# Shaping a nanobody against a peptidase C39-like domain

The target is a peptidase C39-like domain-containing protein, and the binder is a nanobody (VHH) of 119 residues.

Target sequence: MTTESNMFEFYNPNPYEKNVGDCTVRAISKALEQDWYRTYLGLCIEGAVRGDMPSANATWGAYLRRHGFRRDMAPEDMTVAEFAMGHPNGTYILALSGHVVCLQDGVIYDTWHSEHETVLYYWQKG

Starting nanobody: QVQLVESGGGLVQAGGSLRLSCTASGRTSSIYVMAWFRQAPGKEREFLATVAWSSGRTYYMDSVKGRFTISRDKGKNTVYLQMDSLKPEDTAVYYCTALYRGEYFRPYWGQGTQVTVSS

This is the structural model for those sequences.
Amino acid sequence: MTTESNMFEFYNPNPYEKNVGDCTVRAISKALEQDWYRTYLGLCIEGAVRGDMPSANATWGAYLRRHGFRRDMAPEDMTVAEFAMGHPNGTYILALSGHVVCLQDGVIYDTWHSEHETVLYYWQKG
Amino acid sequence: QVQLVESGGGLVQAGGSLRLSCTASGRTSSIYVMAWFRQAPGKEREFLATVAWSSGRTYYMDSVKGRFTISRDKGKNTVYLQMDSLKPEDTAVYYCTALYRGEYFRPYWGQGTQVTVSS
């Protein structure tokens, strides 16, 4: 038995290399291939326009929709690991309880491992 | 050390059936998800189905839903893929894969078993 690739890559686009409550900025930055500042400011503008926090689900969801993502429900009780295995191609943003991660071409990009967490819903680039 | 060994491949007529098996050895108490993939010549590896090891919950690619069935036998550390109504387009090398707890999204792969569906 051989291992061909790791399904996880450490990724922290925070320019100060901090691990703060910026998981939404992190995941979206990877998904859109844009720097952390652009994502941060984009979410801030979206929030200001909507009268809500940048981190609110409706806010970052609206931002993703503007960038061509569509939301779908995940299969019941599917974990991040199971989802990643079953979606080896494409760009996804996975919403977990209290956390958001980017899955791109079968690889999870994040600062910590969430493999056992349940995927509640996801956004897919259309 | 972890090993995944596939078996059950072969030549079959279109419309026929095959049952693939994959037996895991090494660290088998830590198996968490098993899955089947396939790869046809010149194409990218394609996901087919997963089974969550503890619960038995399954998930299928739409293209094989209704024709393929994944199942597992925890006592034998074996995952199965029952393939029915086979088509020439199903011709590929079929791979078993597994995720283990504590391995941080590191899949292990078998060597593959050839399935050839003739018309």

Residues are numbered sequentially along each chain, not by an antibody scheme. All structures and binding outcomes here are computational estimates, and none has been measured.

In the starting design, the nanobody's CDR1 lies against a target helix bearing Ala81, Glu82 and Met85. CDR2 meets the loop just before that helix, around Asp77. CDR3 and nearby framework residues follow the target's N-terminal segment, from Met1 to Phe8, and CDR3 also reaches the loop holding His113 and Glu115. Each mutant is built from and compared with the working design, the best one so far. Mutations always refer to the nanobody.

## Tyrosines around the rim

Y59I, in CDR2, is predicted to weaken binding. Tyr59 rests against the target's Pro75, Met78 and His87 and forms a hydrogen bond with His87. Isoleucine is shorter and has no polar group, so it probably cannot do both jobs. The mutant has no reliable modelled pose, which leaves its own contacts unknown.

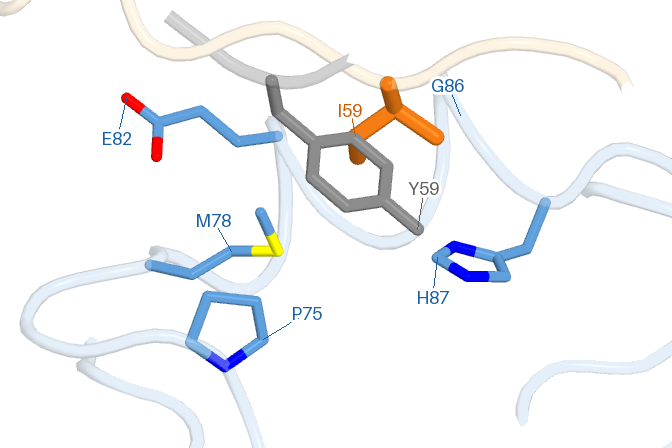
Y59I near target Pro75, Met78 and His87, with the old side chain in gray, the new one in orange and target residues in blue. These views use one predicted model apiece and draw its polar contacts as dashes; the text goes by what most predictions agree on, which may be fewer bonds.

With Y108F, in CDR3, computed binding goes down. Tyr108 lies against the target's Met1, and phenylalanine keeps the ring while dropping the hydroxyl. That hydroxyl has no hydrogen bond to the target in the starting model, and the mutant's placement is uncertain, so the contacts do not explain the loss.

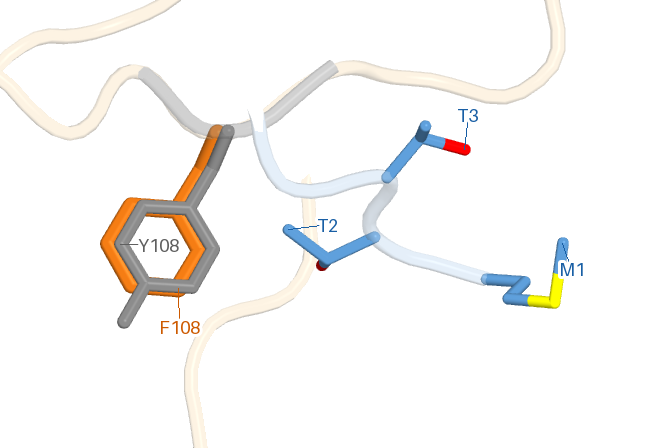
Y108F beside target Met1, Thr2 and Thr3.

Y104T, also in CDR3, scores below the working design. Tyr104 leans on the target's His113. A short threonine may fail to reach that ring, although the mutant is not positioned clearly enough to tell.

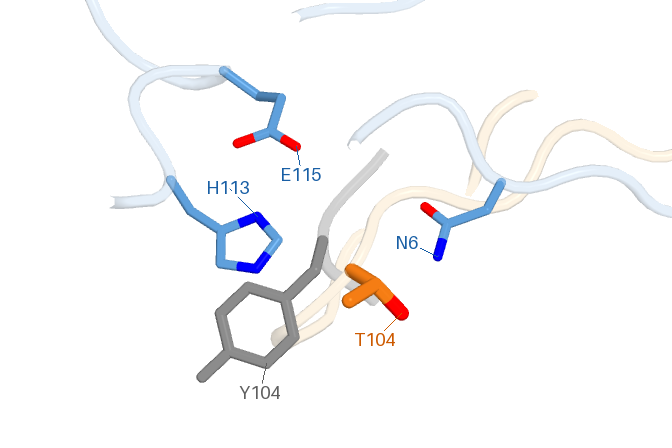
Y104T with target Asn6, His113 and Glu115.

## The CDRs around the target helix

Y32L and A35Y in CDR1, combined with R101T in CDR3, give a much lower predicted affinity. Tyr32 hydrogen-bonds to the target's Thr79 and the backbone of Glu115, while touching Ala81 and His116. Ala35 sits against Met85, and Arg101 only grazes His116. Leucine cannot make the tyrosine's hydrogen bonds, and a ring at 35 could crowd Met85. With three changes and no dependable pose, the blame cannot be assigned.

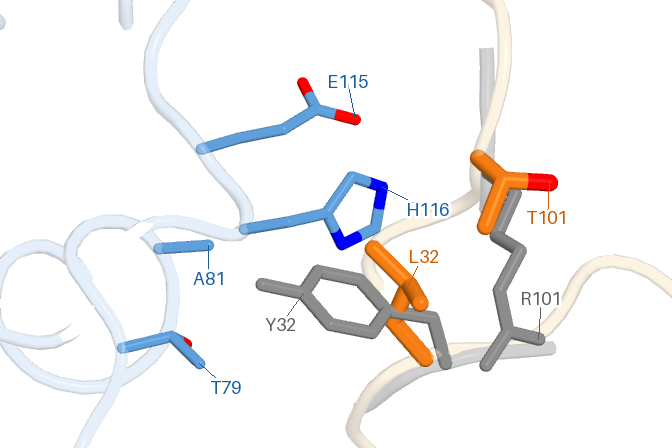
Y32L and R101T overlaid on the working design's pose, near target Thr79, Ala81, Glu115 and His116.

R57K, in CDR2, is predicted to weaken binding sharply. Arg57 lies along the target's Asp77, hydrogen-bonds to its backbone and forms a salt bridge with Glu82. Lysine keeps the positive charge, yet the mutant finds no settled position. Arginine's broad guanidinium group can serve several acceptors at once, which lysine's single amine probably does less well.

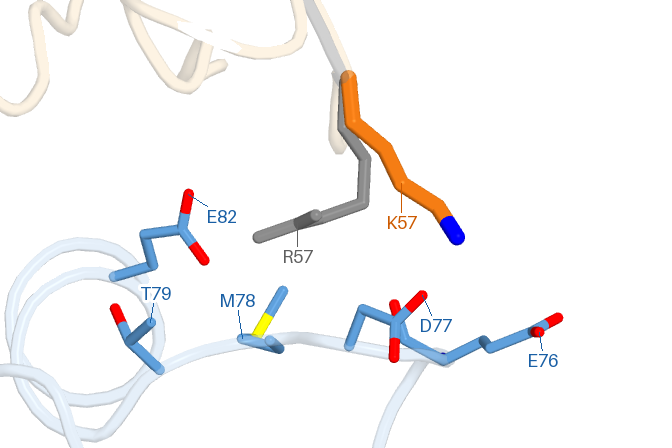
R57K overlaid on the working design's pose, beside target Asp77 and Glu82.

Y32N on its own scores far below the working design, and the model cannot place it with confidence. Asparagine can form hydrogen bonds, but it lacks the length and flat surface with which Tyr32 spans the target's Thr79, Ala81 and Glu115. The position seems to need reach as well as polarity.

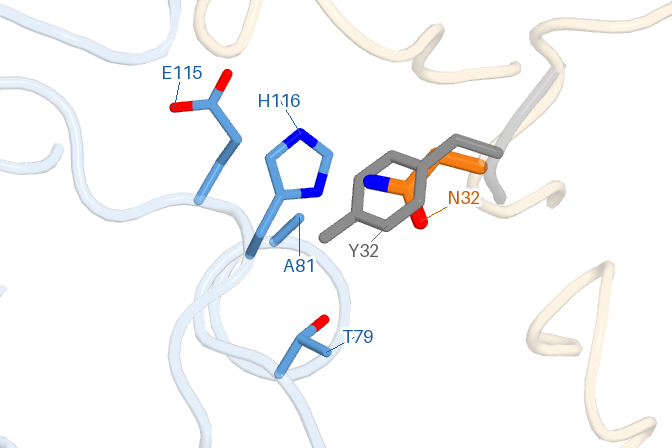
Y32N among target Thr79, Ala81, Glu115 and His116.

Computed binding falls steeply when L99V, Y104S and F105Y are made together in CDR3. Leu99 covers the target's Ala81 and Met85, and Tyr104 meets His113. Phe105 nestles among Met7, Phe8, Val80, Ala81, Ile108 and Glu115, with its backbone bonded to that of Met7. The mutant shrinks two side chains and brings a hydroxyl into largely nonpolar surroundings. Any of these could matter, and its binding mode is unresolved.

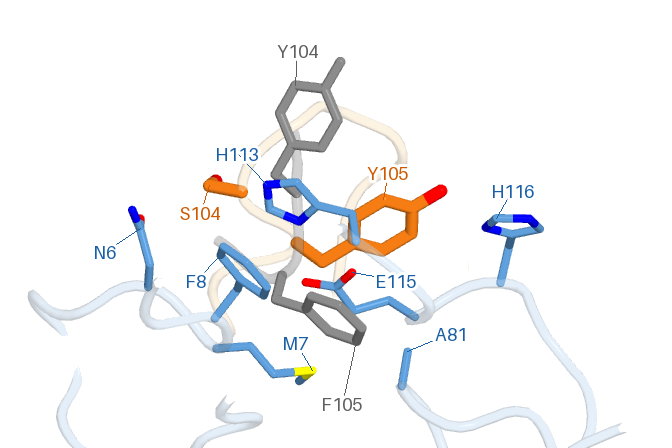
F105Y and Y104S near target Met7, Phe8, Ala81 and His113.

Predicted affinity is also much lower with L99D alone. A carboxylate replaces the hydrocarbon that covers the target's Ala81 and Met85. No trustworthy pose emerges, but the likely cost is stripping water from a charge that these nonpolar neighbors cannot satisfy.

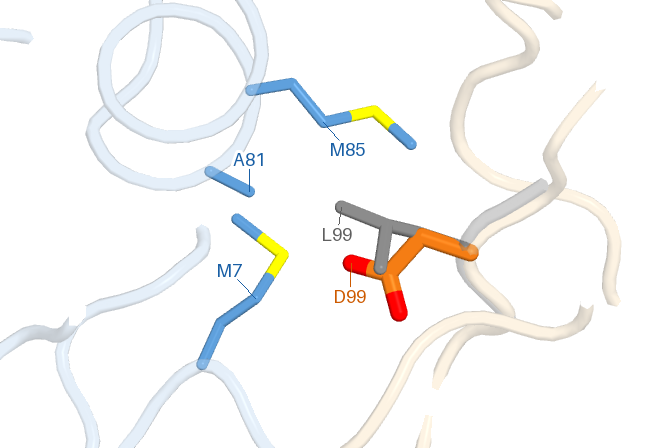
L99D overlaid on the working design's pose, facing target Met7, Ala81 and Met85.

R57V scores far below the working design and leaves the complex ill defined. Valine has neither a charge for the target's Glu82 nor a side-chain donor for the Asp77 backbone. Taken with the lysine mutant, this suggests that the starting design depends on arginine's shape and charge together.

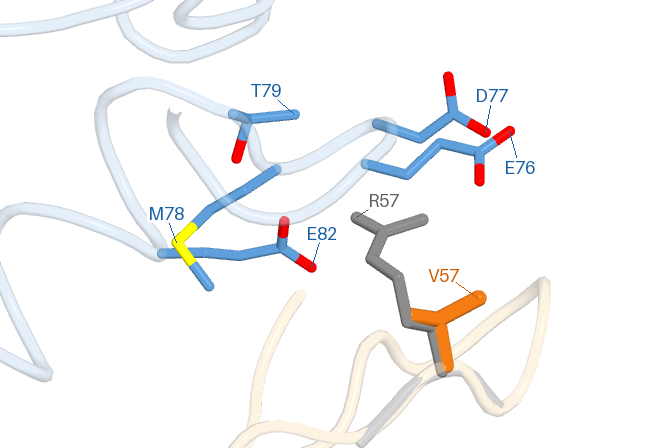
R57V overlaid on the working design's pose, beside target Asp77 and Glu82.

The combination of A35V, Y104G and F105H is predicted to weaken binding greatly. It adds bulk next to the target's Met85, removes the side chain that meets His113, and puts a smaller, more polar ring beside Met7 and Phe8. Glycine may also loosen CDR3. The uncertain model does not separate these effects.

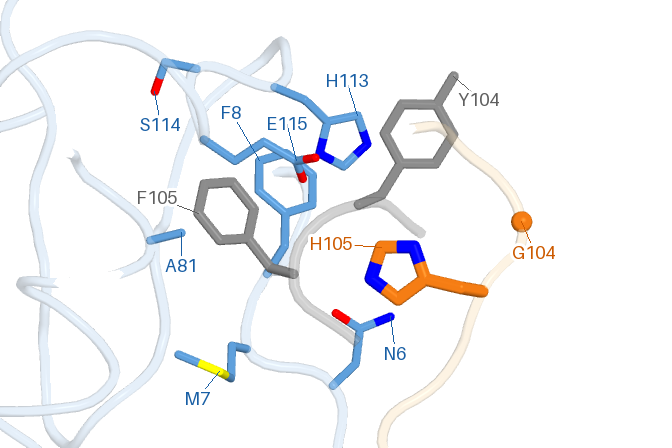
F105H and Y104G overlaid on the working design's pose, near target Met7, Phe8, His113 and Glu115.

With V33F, in CDR1, computed binding drops a long way. Val33 sits against Glu82 and Met85 on the target helix. The mutant has no credible pose, and a plausible reason is that a large, rigid ring does not fit this space.

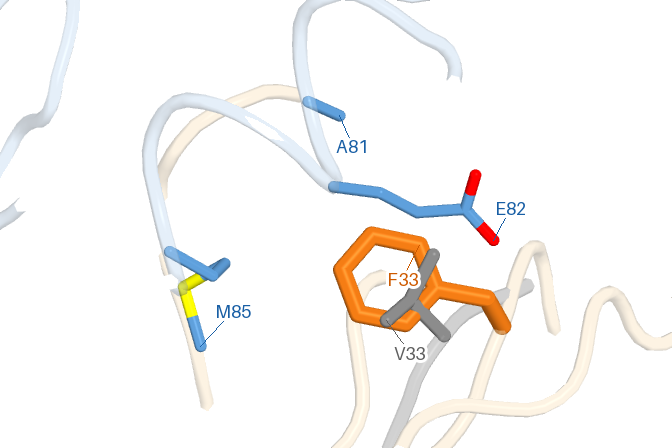
V33F facing target Ala81, Glu82 and Met85.

## CDR3 along the target's N-terminal segment

Y108V lowers predicted affinity. Valine offers less surface to the target's Met1 than tyrosine does, though the new arrangement is unclear. Since phenylalanine also scores below tyrosine here, size alone is unlikely to be the explanation.

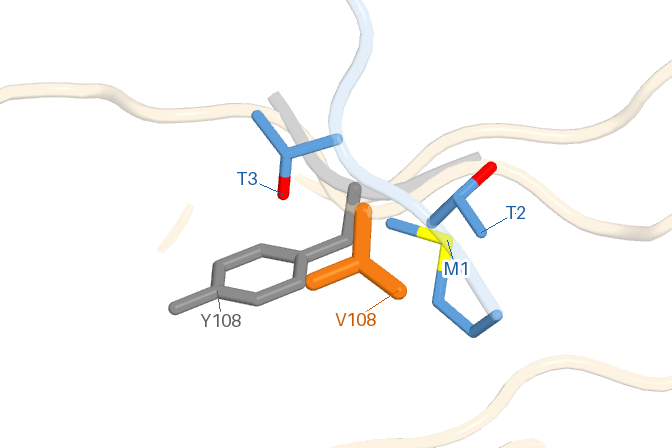
Y108V overlaid on the working design's pose, beside target Met1, Thr2 and Thr3.

Y100R, R101G and F105K together score far below the working design. Tyr100 has no consistent contact with the target and Arg101 merely brushes His116, whereas Phe105 is well enclosed. A lysine charge among the target's Met7, Phe8 and Ile108 is a reasonable suspect. However, the pose is indeterminate, and the other two mutations could alter the loop's shape.

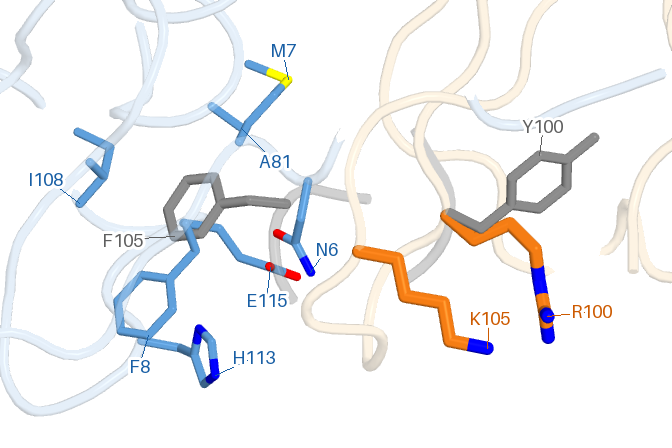
F105K and Y100R overlaid on the working design's pose, near target Met7, Phe8, Ile108 and Glu115.

P107I is predicted to strengthen binding greatly, and it becomes the working design. Pro107 touches only the target's Met7. Ile107 keeps that contact, reaches Met85 and forms a backbone-to-backbone hydrogen bond with Ser5. Proline has no backbone NH to donate, so replacing it probably helps CDR3 pair with the target's strand, while the branched side chain links the two methionines.

The surroundings adjust too. The nanobody's Leu4 gains a backbone hydrogen bond to Thr2, its Phe37 meets Pro88, and its Thr97 leaves Met85. Phe105 takes over from Tyr32 against the target's His116 but loses its backbone bond to Met7.

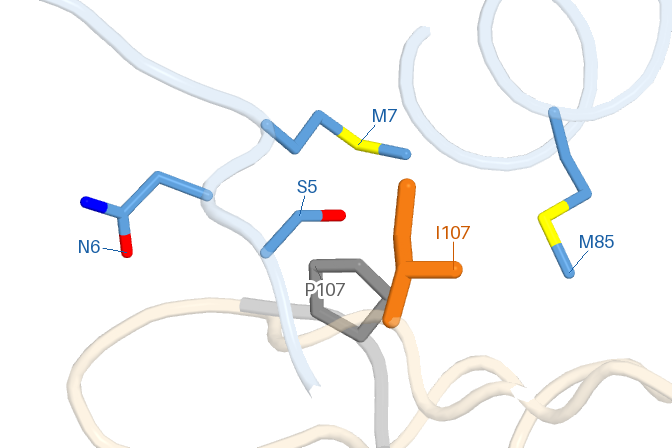
P107I with target Ser5, Asn6, Met7 and Met85.

Adding A52R in CDR2 with F105W and R106K in CDR3 raises predicted affinity, and all three are carried forward. Ala52 hardly reaches the target's Glu82, whereas Arg52 forms salt bridges with Asp77 and Glu82 and hydrogen-bonds to the Asp77 backbone. The neighboring Arg57 gives up its bonds to Glu82 and that backbone, pairing with the Asp77 side chain instead.

Trp105 stays against the target's Glu115 and regains the backbone bond to Met7, but lacks the phenylalanine's contacts with Ala81 and His116. Lys106 keeps Arg106's hydrogen bond to Asn6 and loses its salt bridge to Glu4. The framework's Phe47 also leaves Pro88. A second arginine suits the acidic patch, but no mutant isolates it, so the gain belongs to the set.

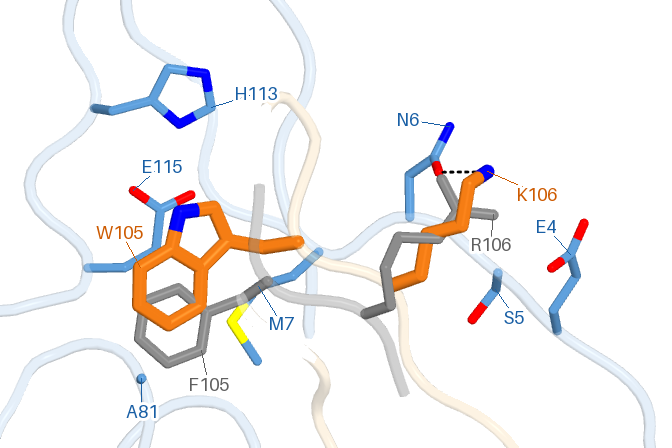
F105W and R106K near target Glu4, Asn6, Met7 and Glu115.

Computed binding goes down with I107F, so isoleucine stays. Phe107 retains the backbone bond to the target's Ser5 and the contact with Met85, but loses Met7. Compared with both proline and phenylalanine, isoleucine appears to have the better shape for touching both methionines.

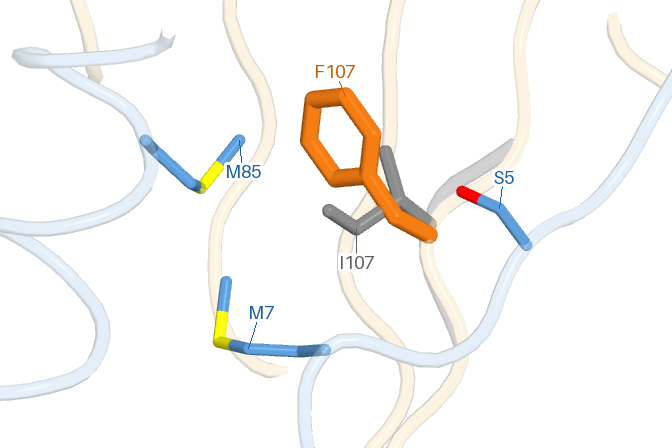
I107F beside target Ser5, Met7 and Met85.

Y108E scores far below the working design. In this background Tyr108 lies against the target's Thr2 and Glu4 and hydrogen-bonds to Glu4. Glu108 instead puts a negative charge near Glu4, where repulsion is likely. The nanobody also loses its links from Leu4 to Thr2, Lys106 to Asn6 and Ile107 to Met85. New contacts from Val33 to Glu82, Ala35 to Met85 and Tyr100 to Glu4 apparently do not compensate.

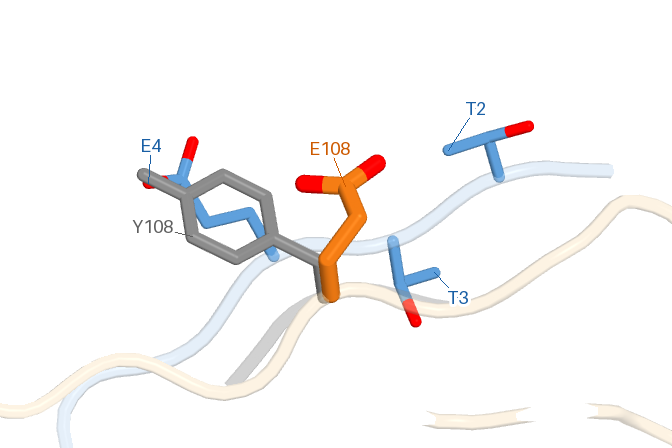
Y108E next to target Thr2, Thr3 and Glu4.

## CDR1 on the helix face

With V33L, predicted affinity is much higher, and the mutation is kept. Val33 at this stage touches only the target's Met85, while Leu33 spans Ala81, Glu82 and Met85. The nanobody's Ala35, Phe37 and Thr50 also close in on Met85, although Phe37 leaves Pro88 and Arg57 loses its salt bridge to Asp77. Leucine seems to fill space that valine leaves open, without the rigid bulk of the phenylalanine tried in the starting design.

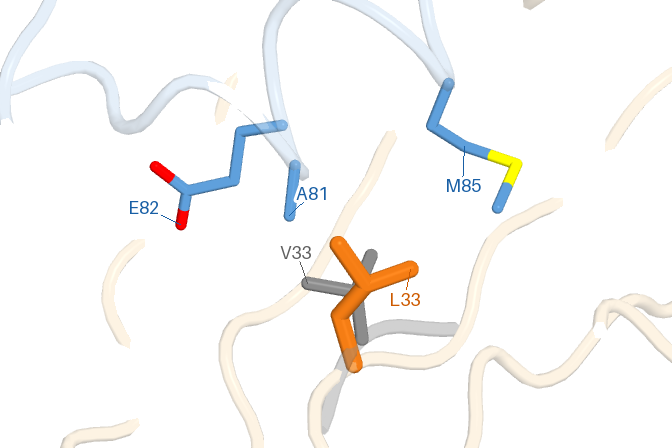
V33L against target Ala81, Glu82 and Met85.

## The resulting complex

The best design overall carries V33L, A52R, F105W, R106K and P107I. It scores far above the starting design, and its interface is modelled with confidence.

Final nanobody: QVQLVESGGGLVQAGGSLRLSCTASGRTSSIYLMAWFRQAPGKEREFLATVRWSSGRTYYMDSVKGRFTISRDKGKNTVYLQMDSLKPEDTAVYYCTALYRGEYWKIYWGQGTQVTVSS

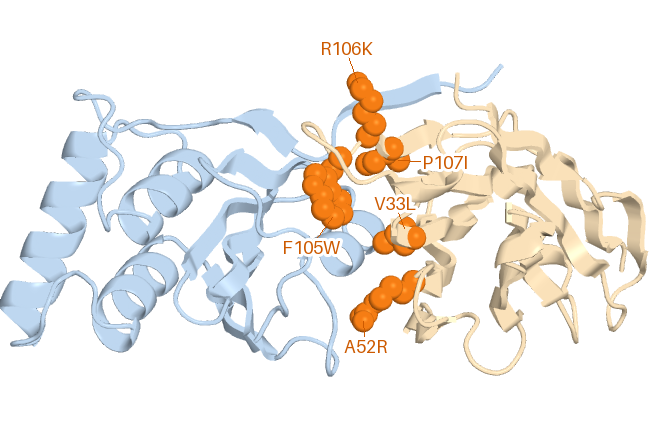
The whole final complex, with the target in pale blue, the nanobody in pale orange and the side chains that differ from the start as orange spheres.

## What this target wants from a binder

The predictions favor a snug nonpolar surround for the target's Met85 and neighboring Ala81 and Met7. Medium-sized aliphatic side chains suit this patch, with leucine at nanobody positions 33 and 99 and isoleucine at 107. Phenylalanine at 33 or 107 and aspartate at 99 are disfavored.

Along the target's N-terminal segment, the models favor backbone pairing, from nanobody residues 104 and 105 to Met7, 107 to Ser5 and 109 to Thr3. This argues against proline at 107. Position 108 does best with tyrosine, whose hydroxyl can bond to Glu4, and a negative charge there should be avoided. Large aromatics at 104 and 105 accompany the best scores, although the preference at 105 rests only on combined mutants.

At the target's acidic Asp77 and Glu82, the predictions favor arginine in CDR2. Arg57 engages this patch at the start, where neither lysine nor valine can replace it. In the final model Arg52 holds the salt bridge to Glu82, while Arg57 bonds to the backbone of Glu76. On either side, the predictions favor keeping Tyr32 and Tyr59, whose rings cover target surface while their hydroxyls can reach Thr79 and the loop around Asp77, respectively.